# Editing a minibinder against a GTP-binding protein

A tyrosine in one helix of the target, a GTP-binding protein, brings an aromatic ring to a site dotted with arginines and lysines. Facing it is a 64-residue minibinder with three helices. All structures and binding outcomes here are computed, and none has been measured.

Target sequence: MKKCTILVTGSRSINSDADMLKIHDLLDSCSDQIISQGKLLDALIHGDAVGVDRICAEWCTPRSVIPKSFPIPQDYYDKYGKGAGVRRNQDMLEHLLELRAKGQDVYGLAFWDGSSNGTRDMITRMKASGLAVQVHLLGKPKSKRLI

Starting binder: MSPEELEFLESLLDTLFALRQSGAISLEFFYRAYTAVAMYISINAPDWGDDDDSPEGRRRRARQ

The predicted pose of the binder on its target:
């Protein structure tokens, strides 16, 4: 059976109970599509941030999907300062690409408020690598104000 | 960082992506250049990137 891994990314602002229900419904739909193709959803990669990452990790628990957590390593702040999250995003991408090279199907799934730059960074890296990425716009839209 | 400097650097990120998608630069060069620019912005525009959300990062923010 062909194994699949999903990399999830998303804005920290997407953290309400309503957002959780929407995200879980979208993950259920994605899992159902994979199963309908005769494939196994083996793992879900996430960055362990509050919001989308934690919501998606919790989704894995009752479903026999392995949550693969990539929190920012403690020494990355010493090495890269405020760039530590960017470096961690590259680690997540590299792991996903290693799984693809080993024969898995790999997919990106983003839950984005339309403005957060950590999520934009991850989406961009996945797209640059030729990965299929679904982007769902969720959460409260950023207010447009005259400044 | 000024709003104008930030806008130019964000435009540079977009340009690097466009160059990658057109095949004008290699994937390896894209990752190195994109990462360098994104890290530079994150350091010099602190509200641009995500905060550390580990237990240690949360404790650090709570002390501020």
């Amino acid at each position: 059976m062909k194994k699949c891994t999903i990399l999830v990314t998303g804005s920290r602002s997407i953290n309400s109970d309503a957002d959780m229900l929407k995200i879980h419904d979208l993950l259920d739909s994605c899992s159902d599509q994979i199963i309908s193709q005769g494939k196994l959803l083996d793992a879900l990669i996430h960055g362990d941030a509050v919001g989308v990452d934690r919501i998606c990790a919790e989704w894995c628990t009752p479903r026999s999907v392995i949550p693969k957590s990539f929190p920012i390593p403690q020494d990355y702040y010493d090495k890269y300062g405020k760039g530590a999250g960017v470096r961690r995003n590259q680690d997540m991408l590299e792991h996903l690409l290693e799984l693809r090279a080993k024969g898995q199907d790999v997919y990106g799934l983003a839950f984005w408020d339309g403005s957060s730059n950590g999520t934009r960074d991850m989406i961009t890296r996945m797209k640059a690598s030729g990965l299929a990425v679904q982007v769902h716009l969720l959460g409260k839209p950023k207010s447009k104000r005259l400044i | 960082m000024s709003p104008e400097e930030l806008e130019f650097l964000e435009s540079l990120l977009d340009t690097l992506f466009a160059l990658r998608q057109s095949g004008a630069i290699s994937l390896e060069f894209f990752y190195r250049a994109y990462t360098a620019v994104a890290m530079y912005i994150s350091i010099n525009a602190p509200d641009w990137g995500d905060d550390d959300d580990s237990p240690e990062g949360r404790r650090r923010r709570a002390r501020q």

Each variant is made from the running best and compared with it. Edited residues belong to the binder, and their contact partners to the target.

## Glu56→Ala and Arg60→Tyr

What happens when helix 3 trades two charged residues for alanine and tyrosine?

Result: The variant is predicted to bind better and becomes the running best. Glu56 has no steady partner, whereas Ala56 rests against the target's Gln74 and Tyr77. Arg60 only grazes Tyr77, but Tyr60 lies against Tyr77, Gly81 and Lys82 and hydrogen-bonds to the Lys82 backbone. The binder's Asp52 also gains contact with Ile72, and its Arg63 forms a salt bridge with Asp78. Closer packing around Tyr77 probably helps, though neither edit can be credited alone.

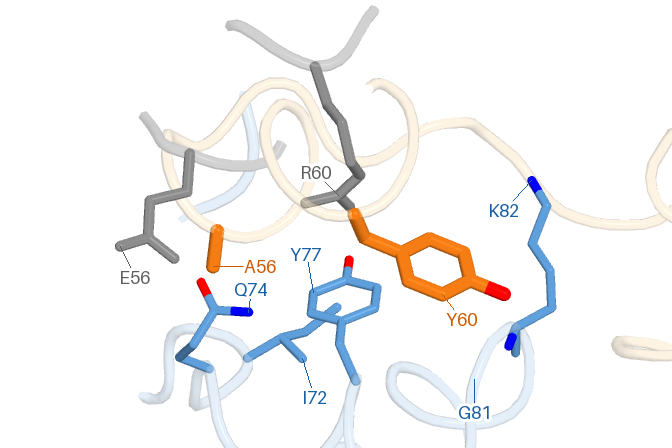
Arg60→Tyr and Glu56→Ala near Gln74, Tyr77 and Lys82, with old side chains gray, new ones orange and target residues blue. Dashes in these pictures mark polar contacts in a single prediction; the text goes by what most predictions agree on, which may be fewer bonds.

## Gln21→Phe and Tyr34→Phe

How does phenylalanine fare in both helix 1 and helix 2?

Result: This pair is predicted to bind worse. Gln21 brushes the target's Lys127 and Ala128, while Phe21 finds no lasting partner. Phe34 keeps the tyrosine's contact with Thr124 and adds Arg125. Leaving a hydrophobic ring unpartnered at position 21 may be costly, but the edits are not separated here.

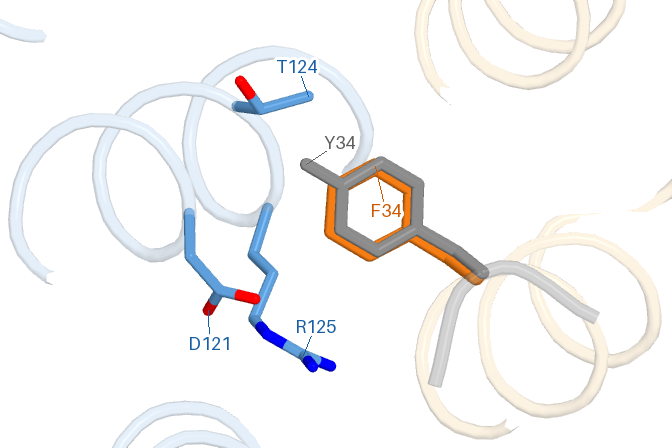
Tyr34→Phe beside the target's Asp121, Thr124 and Arg125.

## Tyr31→Gly

What follows from removing a side chain in helix 2?

Result: The variant is superior by the score, and Gly31 joins Ala56 and Tyr60 in the running best. Tyr31 touches the target's Gln90, Leu93 and Leu97 and hydrogen-bonds to Ser129, whereas glycine merely skims Gln90 and Arg125. Losing contacts does not explain a gain. Perhaps the bulky ring keeps the rest of the helix from seating comfortably.

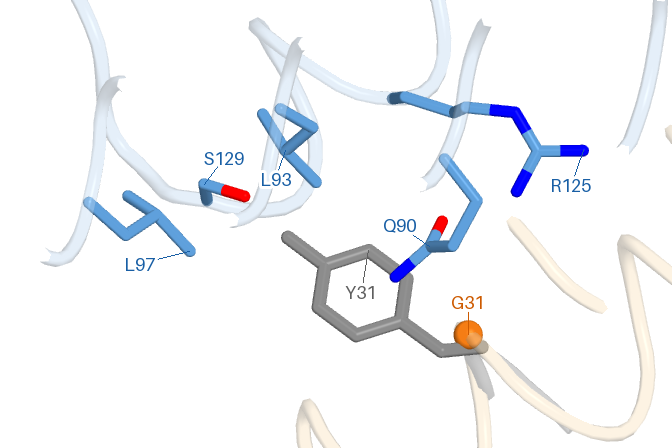
Tyr31→Gly with the target's Gln90, Leu93, Leu97, Arg125 and Ser129.

## Glu10→Lys

Does reversing a charge in helix 1 matter?

Result: Predicted binding is about the same, and the edit is not kept. Glu10 lies against the target's Arg145, while Lys10 has no steady contact. A positive side chain would tend to avoid arginine, yet the lost pairing seems to be worth little.

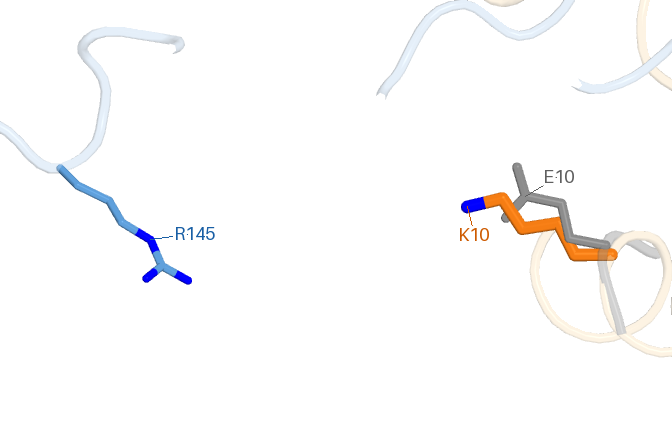
Glu10→Lys and the target's Arg145.

## Phe30→Leu and Met39→Phe

What if helix 2 gives up a ring at one position and gains one at another?

Result: The variant is predicted to bind far worse. In the running best, Phe30 meets the target's Ala128, and Met39 spreads across Tyr80, Gly83, Val86 and Arg87. The edited binder cannot be placed reliably, so its contacts are unknown. A rigid ring may not fit where flexible methionine does, or leucine may underfill the space at position 30.

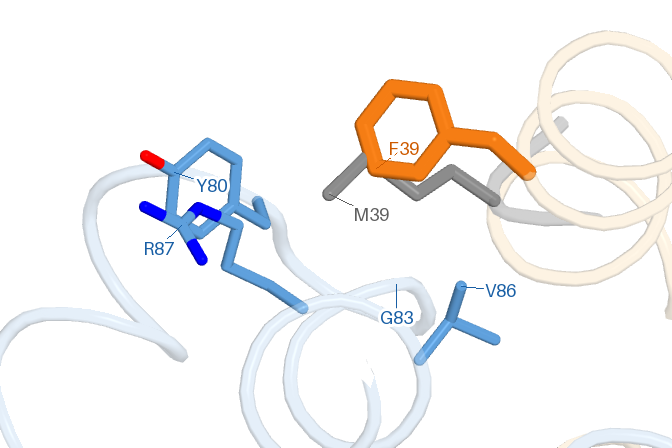
Met39→Phe with the target's Tyr80, Gly83, Val86 and Arg87.

## Tyr34→His

How does a smaller, polar ring do in the middle of helix 2?

Result: The score is essentially unchanged, so Tyr34 stays. Histidine preserves the contact with the target's Thr124, adds Arg125 and hydrogen-bonds to Asp121. The new bond may only repay the cost of drawing polar groups out of water.

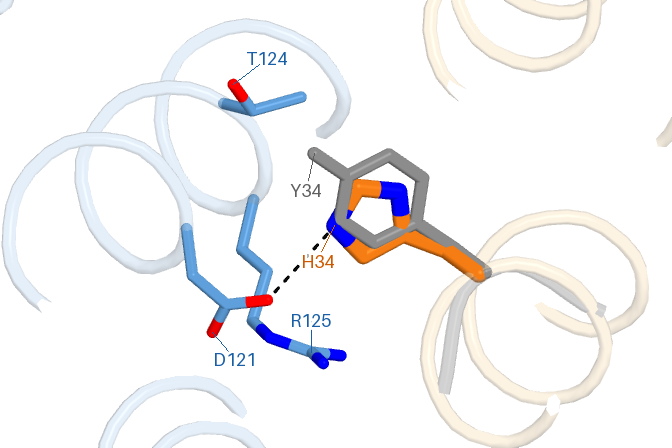
Tyr34→His among the target's Asp121, Thr124 and Arg125.

## Tyr34→Lys and Asp50→Glu

What comes of a positive charge in helix 2 and a longer acid in the following loop?

Result: This variant is far inferior by the score. Where Tyr34 leans on the target's Thr124, Lys34 hydrogen-bonds to it, forms a salt bridge with Asp121 and touches Arg125. Glu50 meets Arg12 just as Asp50 does. These contacts do not account for the drop, which might reflect the missing ring, like charges near Arg125 or a disturbed loop.

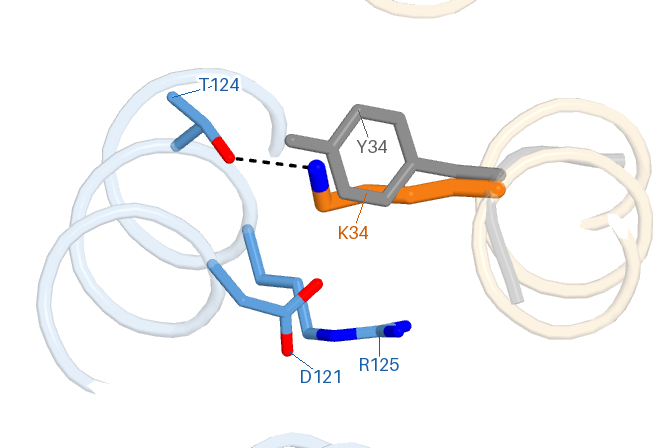
Tyr34→Lys with the target's Asp121, Thr124 and Arg125.

## Tyr34→Phe

What does removing only the hydroxyl of this helix 2 tyrosine do?

Result: The variant is predicted to bind about as well and is not adopted. Phe34 retains the target's Thr124 and also reaches Asp121 and Arg125, so the hydroxyl appears dispensable. This points toward Gln21→Phe as the liability in the earlier pair, although that binder still carried Tyr31.

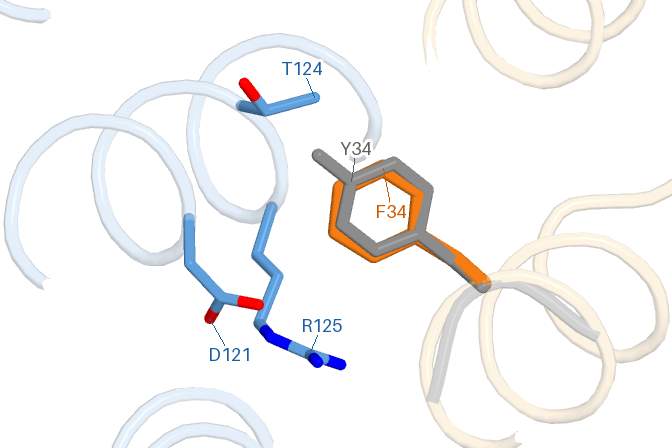
Tyr34→Phe next to the target's Asp121, Thr124 and Arg125.

## Leu13→Tyr and Gly57→Ile

How do larger side chains in helices 1 and 3 fare?

Result: Predicted binding is far worse. Leu13 has no steady partner, and Tyr13 only brushes the target's Arg120. Ile57 presses against Tyr77, which glycine hardly reaches. Meanwhile the binder's Leu27, Ile43 and Asp50 lose their contacts with Ala128, Lys82 and Arg12, respectively. Added bulk at either position may nudge the binder out of register.

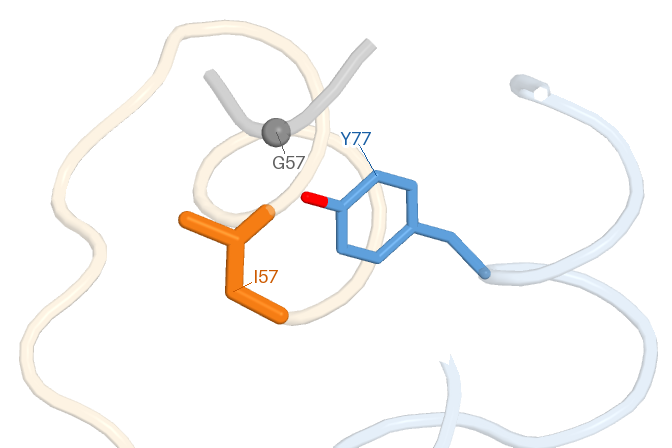
Gly57→Ile beside the target's Tyr77.

## Glu10→Ala and Leu27→Ser

What about smaller side chains in helices 1 and 2?

Result: The pair is inferior by the score. Position 10 exchanges the target's Arg145 for Ile147. Leu27 covers Ala128 and Ser129, but serine only grazes Ser129. Since position 10 tolerates lysine, the lost hydrophobic cover at position 27 is the likelier cause, though it is not tested alone.

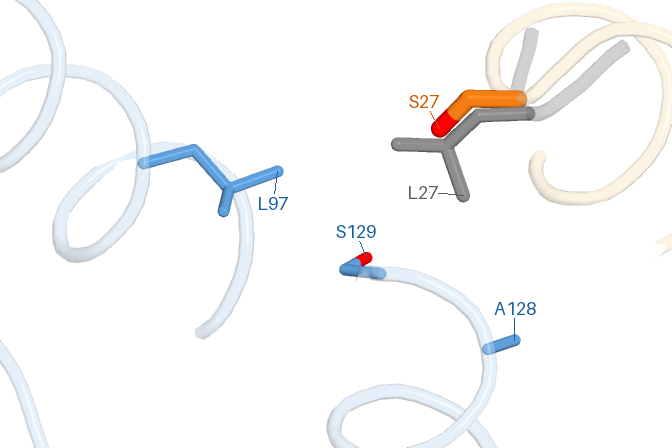
Leu27→Ser with the target's Leu97, Ala128 and Ser129.

## Tyr34→Trp and Asp51→Tyr

How does the binder respond to a larger ring in helix 2 and a new one in the loop?

Result: It is predicted to bind worse. Trp34 keeps the target's Thr124, adds Arg125 and hydrogen-bonds to Asp121. Tyr51 retains the backbone hydrogen bond to Arg12, but replaces aspartate's salt bridge to Lys82 with simple contact. The binder's Asp50 and Asp52 also slip from Arg12 and Tyr77, and its Met39 from Arg87. A loosened loop is plausible, though tryptophan's size may contribute.

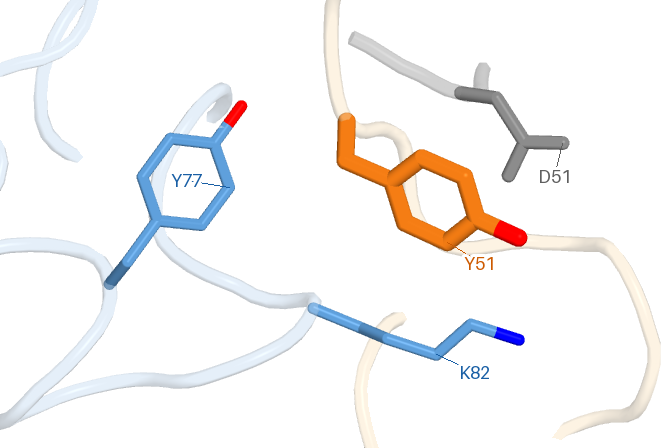
Asp51→Tyr near the target's Tyr77 and Lys82.

## Ile43→Val

Does trimming one carbon near the end of helix 2 register?

Result: The two designs are about level by the score, and Ile43 remains. Either residue rests against the target's Lys82, which the binder's Ser42 now meets too. Both branched side chains seem to suit the hydrocarbon stem of that lysine.

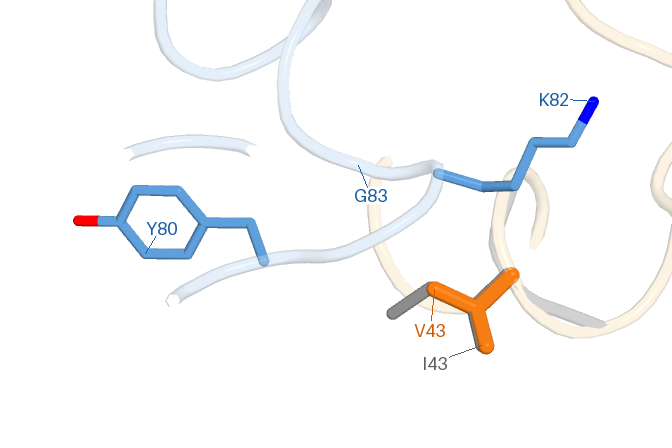
Ile43→Val with the target's Tyr80, Lys82 and Gly83.

## Ala38→Val and Asp51→Asn

What happens with a branched residue in helix 2 and a neutral amide in the loop?

Result: The variant is predicted to bind worse. Val38 touches the target's Val86, as alanine does. Asn51 keeps the backbone bond to Arg12, but offers Lys82 a hydrogen bond in place of a salt bridge. Both variants that remove this charge do worse, suggesting it matters, but each carries a second edit. Here valine could also crowd Val86.

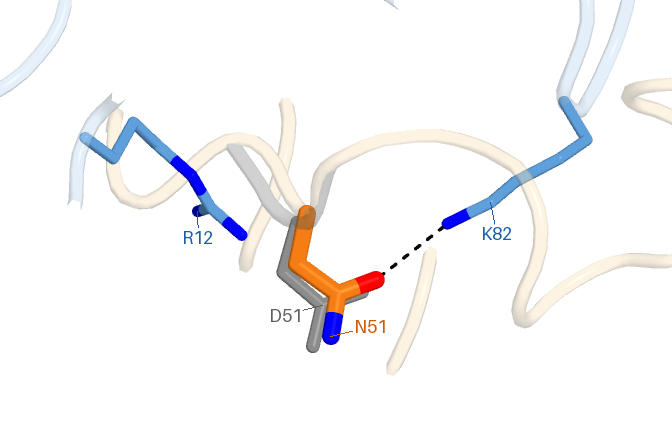
Asp51→Asn with the target's Arg12 and Lys82.

## Glu10→Gln

What is the effect of neutralizing this helix 1 glutamate?

Result: There is no clear change in predicted binding, and Glu10 is retained. Glutamine gives up the contact with the target's Arg145, again suggesting that it contributes little. The binder's Leu27 also loses Ala128, so that loss alone need not signal a poorer design.

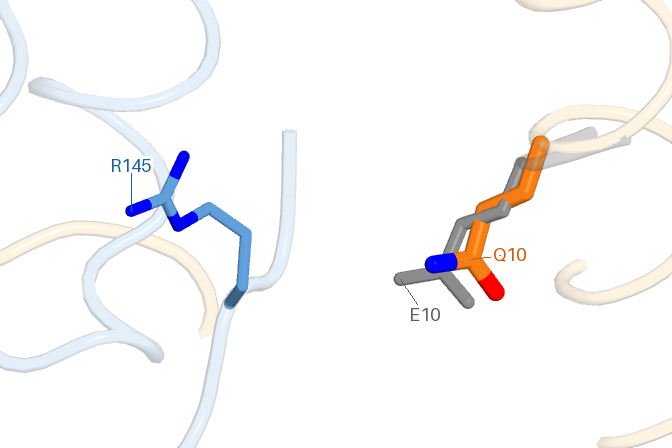
Glu10→Gln and the target's Arg145.

## Gly31→Leu and Ala56→Glu

How does leucine in helix 2 combine with the original glutamate in helix 3?

Result: The combination is inferior by the score. Leu31 meets the target's Leu93 and Arg125, where glycine makes only glancing contacts. Glu56 lies against Gln74 and Tyr77, as alanine does. The binder gains hydrogen bonds elsewhere, but its Met39 loses Arg87 and its Ile43 loses Lys82. This fits a preference for small residues at these positions without showing which edit is responsible.

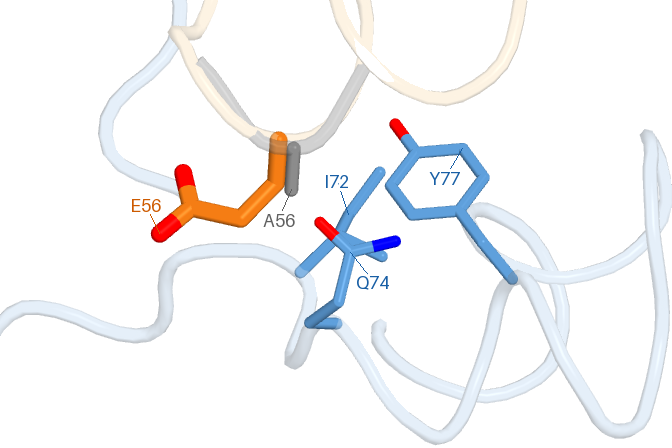
Ala56→Glu near the target's Ile72, Gln74 and Tyr77.

## Leu13→Trp and Ala56→Val

What do tryptophan in helix 1 and valine in helix 3 bring?

Result: The variant is predicted to bind far worse. Trp13 just skims the target's Arg120, where leucine has no stable contact, and Val56 keeps alanine's partners, Gln74 and Tyr77. The contacts say little about so large a drop. A ring at position 13 may disturb the binder's own packing, or valine may suit the helix less well than alanine.

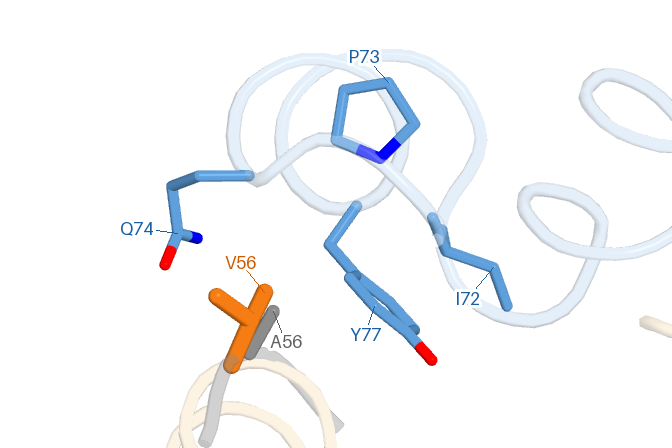
Ala56→Val with the target's Ile72, Pro73, Gln74 and Tyr77.

## Tyr34→Gly

What if position 34 in helix 2 has no side chain?

Result: By the score, the variant is far inferior. Glycine scarcely reaches the target's Thr124, which tyrosine rests against, and the binder shifts. Its Glu10 and Leu13 move onto Arg120, while its Phe17 and Arg20 leave Ala128 and its Leu27 leaves Ser129. With phenylalanine and histidine both tolerated, the ring seems to act as a prop that holds the pose.

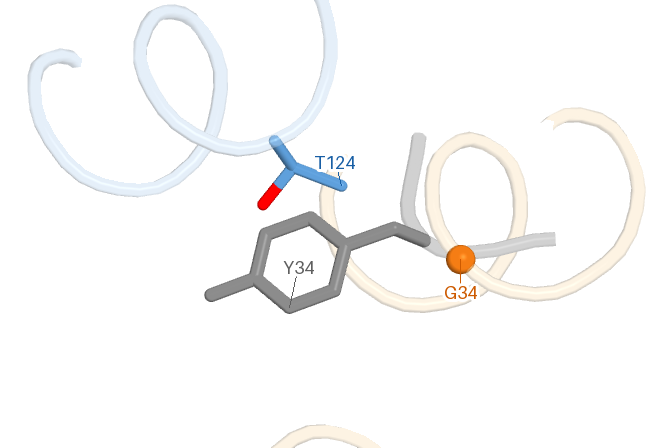
Tyr34→Gly and the target's Thr124, with the old binder laid onto the new pose.

## Glu10→Trp and Ser42→Leu

How do hydrophobic replacements for two polar residues in helices 1 and 2 fare?

Result: They are predicted to bind far worse. Trp10 leaves the target's Arg145 for Asn117 and Arg120. Ser42 lightly touches Lys82, Gly83 and Val86, while Leu42 presses on Lys82 and Val86, and the binder's Ile43 loses Lys82. Leucine may be too large for this gap, although tryptophan could also be at fault.

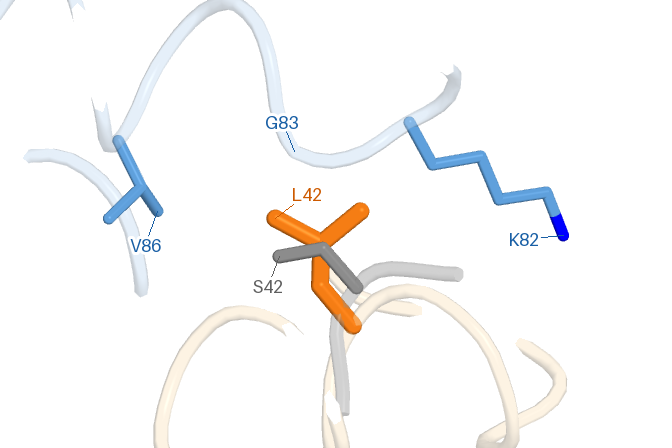
Ser42→Leu with the target's Lys82, Gly83 and Val86.

## The overall best design

The best design carries Tyr31→Gly, Glu56→Ala and Arg60→Tyr. It is predicted to bind far better than the starting binder, and its interface is modelled with confidence.

Final binder: MSPEELEFLESLLDTLFALRQSGAISLEFFGRAYTAVAMYISINAPDWGDDDDSPAGRRYRARQ

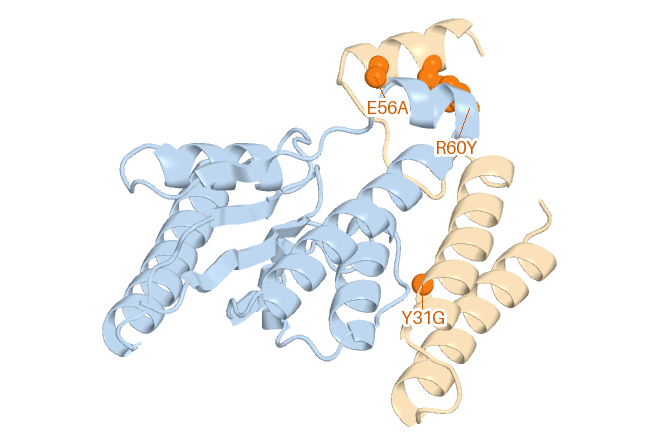
The final complex, with the target pale blue, the binder pale orange and side chains that differ from the start as orange spheres.

## What this target wants from a binder

Around the target's Tyr77 and Lys82, the predictions favor a small residue at binder position 56 together with tyrosine at 60. The binder's Asp51 supplies a complementary charge for Lys82, and either isoleucine or valine serves at 43. Flexible Met39 covers the target's Tyr80, Gly83, Val86 and Arg87.

Near the target's Thr124 and Ala128, the predictions favor a medium-sized ring at binder position 34 and glycine over tyrosine at 31. The binder's Phe17, Leu27 and Phe30 provide hydrophobic cover, though none is edited alone. The charge at position 10 matters little.

The clearest thing to avoid is stripping the side chain from position 34. Paired edits also argue, less firmly, against rings at binder positions 13, 21 and 39, extra bulk at 38, 42, 56 and 57, and loss of the charge at 51. Added contacts often bring no predicted gain here, and the models seem to favor side chains sized to let the whole binder settle.